# Side-chain swaps in a nanobody against ribonuclease P protein component 4

The target is ribonuclease P protein component 4 from a Thermoplasmatota archaeon.

Target sequence: MARRVKKKVQQQIGEKRINRLFTVAKHQAKQGNIDYANNATRIARRIAMKTTQSLPKHYKHLLCKHCHHYLYPPITCRTRIDNGMKTITCFHCQKHSRYPYKPRK

Starting nanobody, numbered sequentially along the chain: QVQLVESGGGLVQPGGSLRLSCAASRSVSSFLLYGWYRQAPGKERESVASHTKGSPPWYADSVKGRFTISRDNAKNTVYLQMNSLKPEDTAVYYCTTLLSPSNKLSWGQGTQVTVSS

The predicted pose of the binder on its target:
Amino acid sequence: MARRVKKKVQQQIGEKRINRLFTVAKHQAKQGNIDYANNATRIARRIAMKTTQSLPKHYKHLLCKHCHHYLYPPITCRTRIDNGMKTITCFHCQKHSRYPYKPRK
Amino acid sequence: QVQLVESGGGLVQPGGSLRLSCAASRSVSSFLLYGWYRQAPGKERESVASHTKGSPPWYADSVKGRFTISRDNAKNTVYLQMNSLKPEDTAVYYCTTLLSPSNKLSWGQGTQVTVSS
Repeated sequence: MARRVKKKVQQQIGEKRINRLFTVAKHQAKQGNIDYANNATRIARRIAMKTTQSLPKHYKHLLCKHCHHYLYPPITCRTRIDNGMKTITCFHCQKHSRYPYKPRK
Repeated sequence: QVQLVESGGGLVQPGGSLRLSCAASRSVSSFLLYGWYRQAPGKERESVASHTKGSPPWYADSVKGRFTISRDNAKNTVYLQMNSLKPEDTAVYYCTTLLSPSNKLSWGQGTQVTVSS
């Protein structure tokens, strides 16, 4: 009983830390501090693993599928939208990731 | 490591043009990405143009059609051609590069561009 409450509290704290770290990553990447952005998201991934959480889907899409580096167009990746597909090319590993593109209303 | 030295900044009237140069201590053909940032007084730095191997150049919406990024491999130099300059383009401009799968940009010292209104 106490162990279950501790786990849920740890996951709530971890979730808040993860959100803050992705906010920091965006701010740092926008200013060209790519190493700081990657460090912030690396810590966020470690928190998710440590607390047995998966990253929210919208954060998962901000990391390269292959090397897990922070994706911030146009500095760390290139984004193309072609025929209903979004293709992201990571500049770190130079691999491609493809996703269905959702049109804006 | 790479050393980057910008030049070509200055004072220009609105509608004028400038070409910024960035001399590099390593072959520009080996850059994974090269680009330009700018920082206006009281504002955060922002990327204005970049080019990566195997892709077309990218431009921020605020400069599309007016700015052109290029390189001269023989002179080991990256350029930013700035046309139809506006007072809003007033900033310190920084040349940047990414040499390897490293996640750290290399930066020049900056060159001041002032567009008087």

Every structure and binding effect described here is a computer prediction, presumably a reasonable guess but never a measurement.

## The CDR3 and CDR2 loops

The first candidate carries two CDR3 swaps, proline 101 to glycine and leucine 105 to tryptophan, and is predicted to bind worse than the starting design, which remains the baseline. Leu105 rests against the target's Gly32 and Ile75. In the candidate the nanobody docks differently: Trp105 lies against target Phe91 and hydrogen bonds to the Ile75 backbone, while position 101 drifts from the edge of target His92 toward Gly32, Asn33 and Asp35. Either the bulky ring or the more flexible glycine could cause the shift.

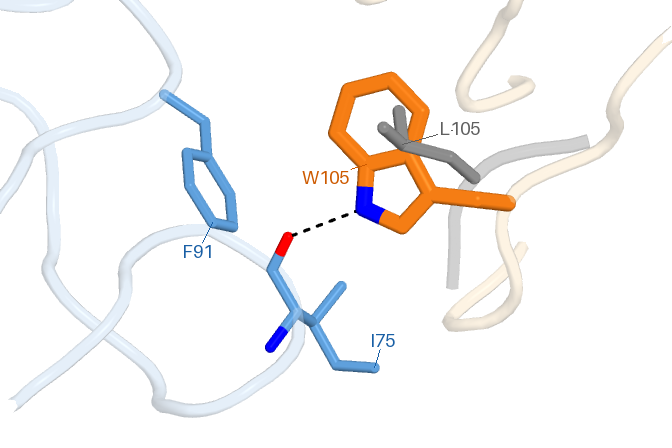
Leucine 105 to tryptophan near target Ile75 and Phe91, with the old binder laid onto the new pose, the old side chain gray, the new one orange and target residues blue. Each close-up shows one of several predicted models, with close polar atoms joined by dashes; a bond that most other predictions lack is treated as absent in the text.

Swapping serine 55 to tyrosine in CDR2 gives a candidate that scores below the baseline. Ser55 only grazes Arg78, on a target strand, and with tyrosine the complex has no reliable placement. So light a contact explains little, though a large ring may be hard to accommodate here.

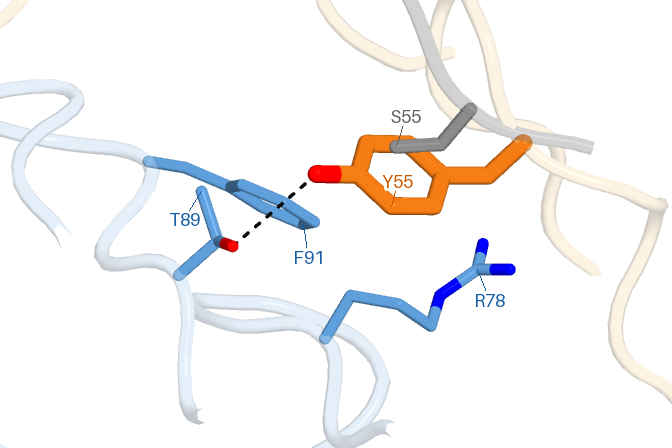
Serine 55 to tyrosine, with target Arg78, Thr89 and Phe91.

With serine 55 to phenylalanine and tryptophan 58 to valine, both in CDR2, computed binding goes down sharply. Trp58 had rested on target Pro74, and the candidate finds no dependable pose. A ring at 55 again accompanies a loss, but the valine may share responsibility.

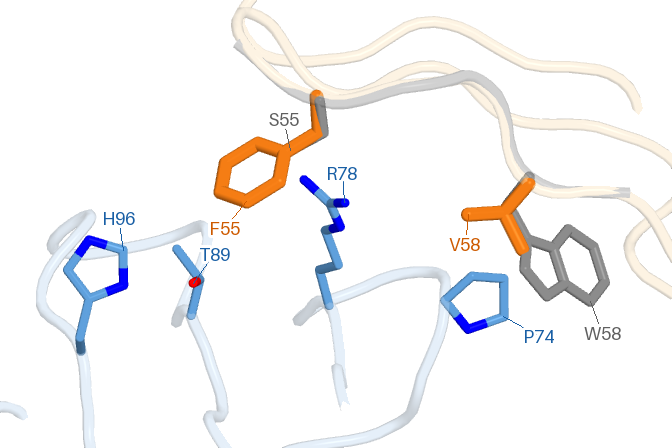
Serine 55 to phenylalanine and tryptophan 58 to valine, laid onto the earlier design's pose, with target Pro74, Arg78, Thr89 and His96.

A candidate with leucine 98 to tyrosine in CDR3 is predicted to bind better and becomes the baseline. Leu98 has no consistent contact with the target, whereas Tyr98 reaches Phe91, and the backbone of binder Ser102 gains a hydrogen bond to target His92. The longer aromatic side chain probably covers nonpolar surface that leucine leaves open, and may help seat the rest of the loop.

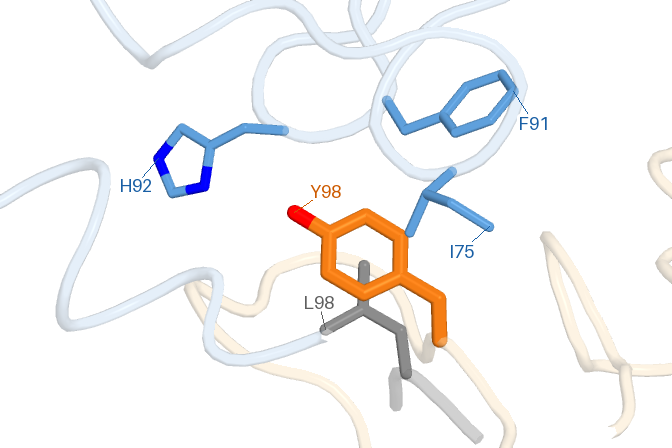
Leucine 98 to tyrosine, with target Ile75, Phe91 and His92.

Changing asparagine 103 to threonine, also in CDR3, yields what is expected to be a weaker binder. Asn103 makes a backbone-to-backbone hydrogen bond with Asp35 in a target helix. Thr103 merely brushes that residue, along with Ile34, Asn38, His69 and His92. Threonine branches close to the main chain, which may disfavor the loop shape that the bond requires.

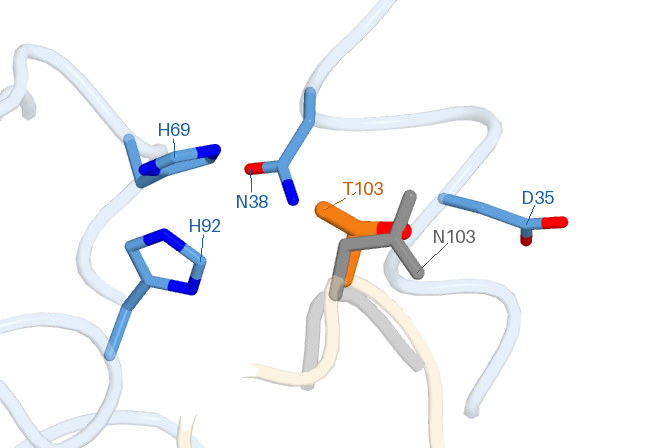
Asparagine 103 to threonine, with target Asp35, Asn38, His69 and His92.

The CDR2 pair serine 55 to proline and tryptophan 58 to glutamate scores above the baseline, and both swaps are carried forward. Ser55 skims target Arg78 and Arg80, Pro55 skims only Arg78, and Glu58 leans on Pro74 as tryptophan did. These contacts do not explain the gain. Proline may stiffen the loop, and a negative charge may suit the nearby arginines, but the two effects cannot be separated.

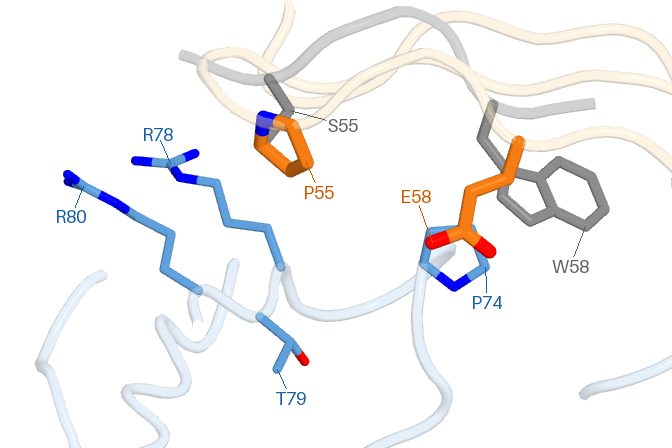
Serine 55 to proline and tryptophan 58 to glutamate, with target Pro74, Arg78, Thr79 and Arg80.

## CDR3 beside the target's helices

Computed binding goes down with asparagine 103 to leucine, so the baseline keeps its asparagine. In this baseline Asn103 hydrogen bonds to target Asn38, while Leu103 instead lies against His69 and His92. Leucine is similar in size but has no polar group, and its new packing apparently fails to repay the lost bond.

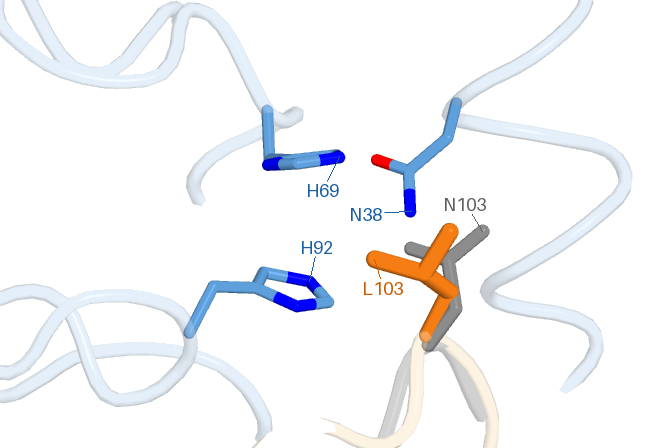
Asparagine 103 to leucine, with target Asn38, His69 and His92.

The candidate with leucine 105 to methionine is predicted to bind worse. Both side chains sit against target Gly32, Ile34 and Ile75, so the contacts alone offer no reason. Compact, branched leucine may fit this nonpolar patch more snugly than flexible methionine, which also loses more freedom on binding.

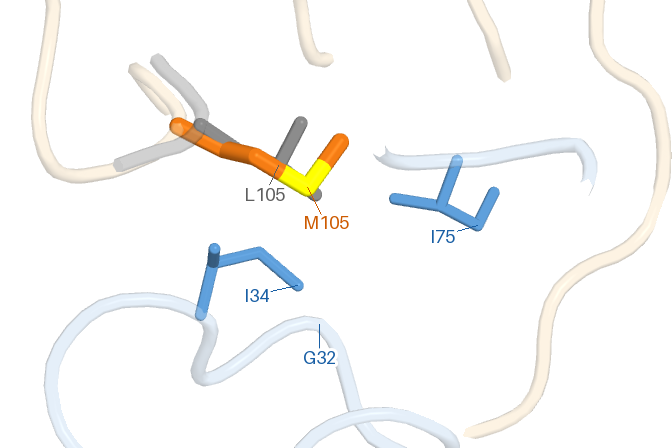
Leucine 105 to methionine, with target Gly32, Ile34 and Ile75.

## Around the target's Ile75 and Phe91

Combining leucine 33 to arginine in CDR1 with tyrosine 98 to methionine in CDR3 produces a candidate that scores far below the baseline. Binder Leu33 had covered target Ile75, and Tyr98 had covered Phe91. The prediction now cannot place the nanobody with confidence. Putting a charge against isoleucine and removing the aromatic partner of phenylalanine are both plausible causes.

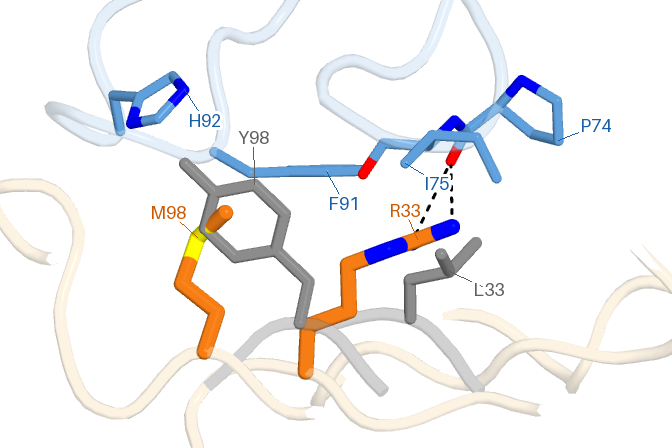
Leucine 33 to arginine and tyrosine 98 to methionine, with target Pro74, Ile75, Phe91 and His92.

A much weaker binder is expected from leucine 33 to threonine together with serine 100 to leucine in CDR3. Again no trustworthy pose emerges. Threonine offers less nonpolar surface to target Ile75, and leucine lacks the hydroxyl suited to Ser100's hydrogen bond with target Gln94. Both replacements of Leu33 accompany large losses, although neither is tested alone.

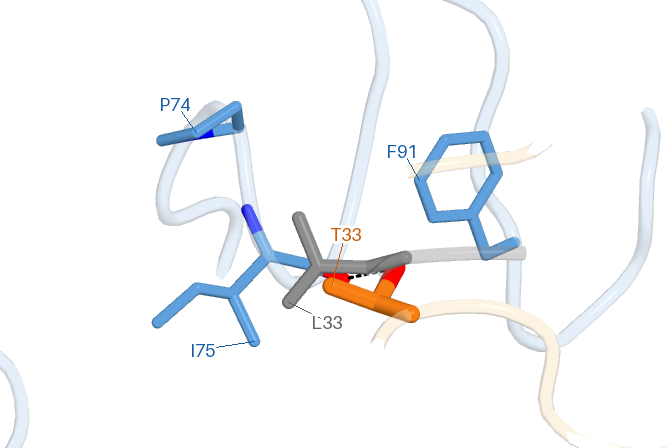
Leucine 33 to threonine, with target Pro74, Ile75 and Phe91.

When threonine 52 to histidine in CDR2 accompanies leucine 105 to phenylalanine, computed binding goes down steeply. In the baseline, Thr52 touches target Arg78 and Phe91, and Leu105 fills the patch at Gly32, Ile34 and Ile75. The candidate's docking is uncertain. Each swap introduces a larger, rigid ring at an existing contact, so crowding at either site could be responsible.

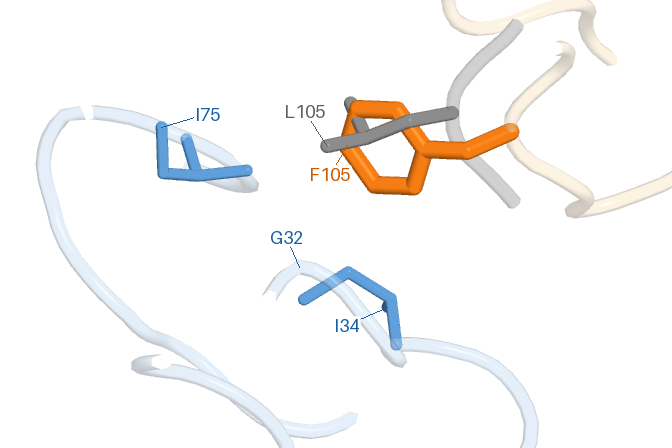
Leucine 105 to phenylalanine, with target Gly32, Ile34 and Ile75.

The candidate bearing leucine 32 to lysine in CDR1 and serine 100 to alanine is predicted to bind worse. Binder Leu32 rests on target Phe91, but Lys32 only glances off Gln94. Ala100 loses serine's hydrogen bond to Gln94 and makes slight contact with Phe91 and His92. A nonpolar contact and a polar one disappear together, and either may account for the decline.

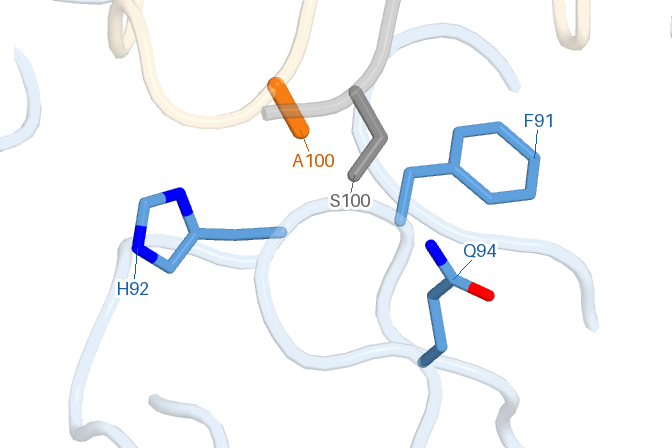
Serine 100 to alanine, with target Phe91, His92 and Gln94.

## Across the three CDRs

Two neighboring CDR3 swaps, lysine 104 to arginine and leucine 105 to glutamate, make a candidate that scores far below the baseline. Lys104 had lain against target Asp35, and Leu105 against Gly32, Ile34 and Ile75, but now no convincing pose is found. Arginine preserves the positive charge, whereas glutamate would bring a carboxylate to a nonpolar patch. Glutamate is therefore the likelier cause on chemical grounds, though it is not isolated.

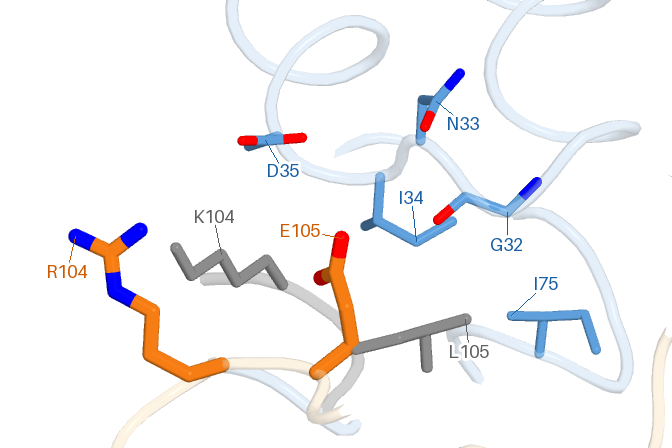
Lysine 104 to arginine and leucine 105 to glutamate, laid onto the earlier design's pose, with target Gly32, Asn33, Ile34, Asp35 and Ile75.

With leucine 32 to phenylalanine in CDR1 and serine 102 to glutamate in CDR3, the candidate is expected to be a far weaker binder. Phe32 hardly reaches target Phe91, where leucine sat firmly, and Glu102 brushes His92 much as serine did. The unchanged binder Ser100 also loses its hydrogen bond to target Gln94. One or both larger side chains may push the loops out of position.

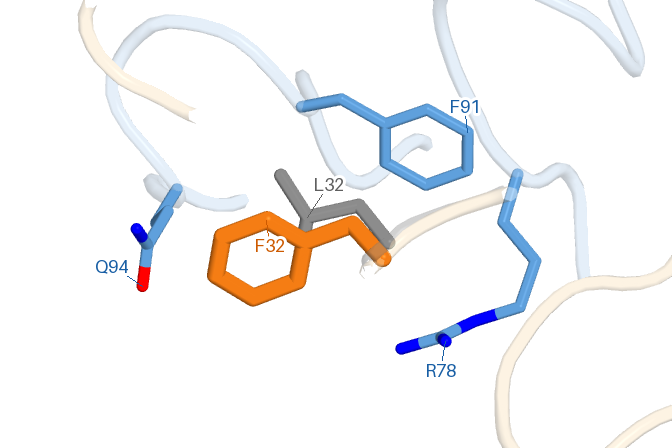
Leucine 32 to phenylalanine, with target Arg78, Phe91 and Gln94.

For threonine 52 to proline in CDR2 with asparagine 103 to serine in CDR3, computed binding goes up, and the pair joins the baseline. Position 52 leaves target Arg78 and Phe91 to settle on Pro74. Asn103 had hydrogen bonded to target Asn38, and Ser103 uses its backbone to bond with both Asn38 and the Asp35 backbone. A small, unbranched residue may let the main chain approach the helix more easily than threonine or leucine does, while proline may steady CDR2. Neither swap can take sole credit.

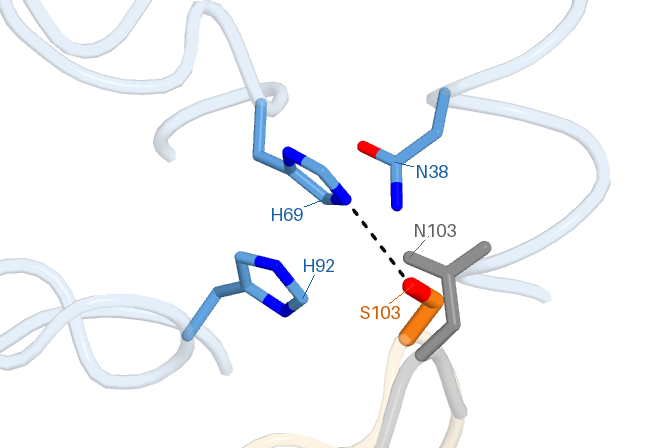
Asparagine 103 to serine, with target Asn38, His69 and His92.

Swapping glutamate 58 to tyrosine in CDR2 gives a candidate predicted to bind worse, and the baseline stands. Tyr58 still meets target Pro74, but other contacts vanish: binder Pro52 leaves Pro74, Pro55 leaves Arg78, and Ser100 loses a hydrogen bond to the target Phe91 backbone. The ring may hold the nanobody slightly away from the surface, and the missing negative charge may also matter.

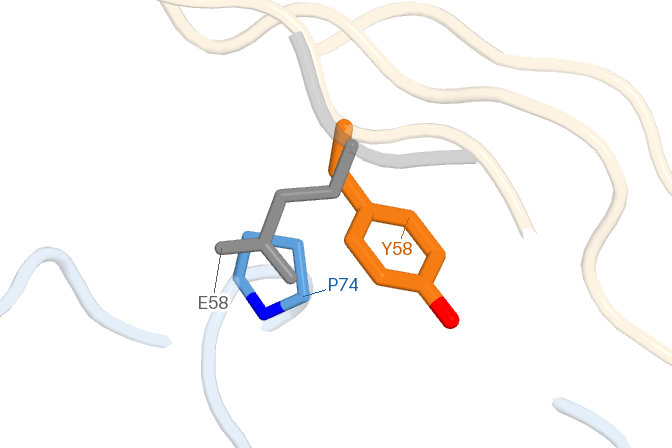
Glutamate 58 to tyrosine, with target Pro74.

## The assembled interface

The best design is the baseline carrying Pro52, Pro55, Glu58, Tyr98 and Ser103. It is predicted to bind far better than the starting nanobody, with a confidently modelled interface.

Final sequence: QVQLVESGGGLVQPGGSLRLSCAASRSVSSFLLYGWYRQAPGKERESVASHPKGPPPEYADSVKGRFTISRDNAKNTVYLQMNSLKPEDTAVYYCTTYLSPSSKLSWGQGTQVTVSS

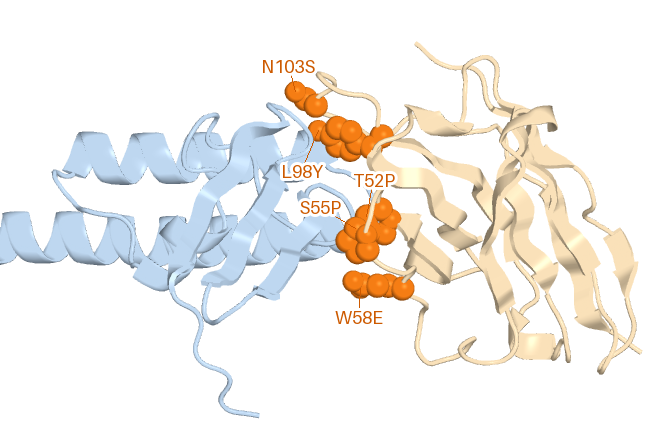
The whole final complex, with the target pale blue, the binder pale orange and the side chains that differ from the start as orange spheres.

The predictions favor well-fitted nonpolar side chains on the target's loops. Binder Tyr98 covers target Thr76 and Phe91, and binder Leu105 fits against Gly32, Ile34 and Ile75, where even methionine scores lower. Binder Leu32 on Phe91 and Leu33 on Ile75 also appear worth keeping, though that evidence comes from paired swaps.

Elsewhere in CDR3, the predictions favor small polar residues. Ser100 hydrogen bonds to target Gln94 and the backbones of Phe91 and His92. The main chain of Ser102 bonds to His92 and that of Ser103 to Asp35 and Asn38, with binder Lys104 alongside Asp35. In CDR2, the favored combination is Pro52 and Glu58 against target Pro74, with Pro55 against Arg78.

The framework contributes too, although no swap tests it. Binder Tyr37, Glu44, Arg45 and Trp107 gather around target His27, Gln31, Gly32 and Asn33, with Glu44 and Arg45 supplying hydrogen bonds.

The predictions disfavor tyrosine at binder positions 55 and 58, and threonine or leucine at 103. More tentatively, they argue against rings or a negative charge at 105, polar replacements for the CDR1 leucines, and removal of the Ser100 hydroxyl. Added bulk is clearly favored only at position 98, where it reaches target surface that the original side chain misses.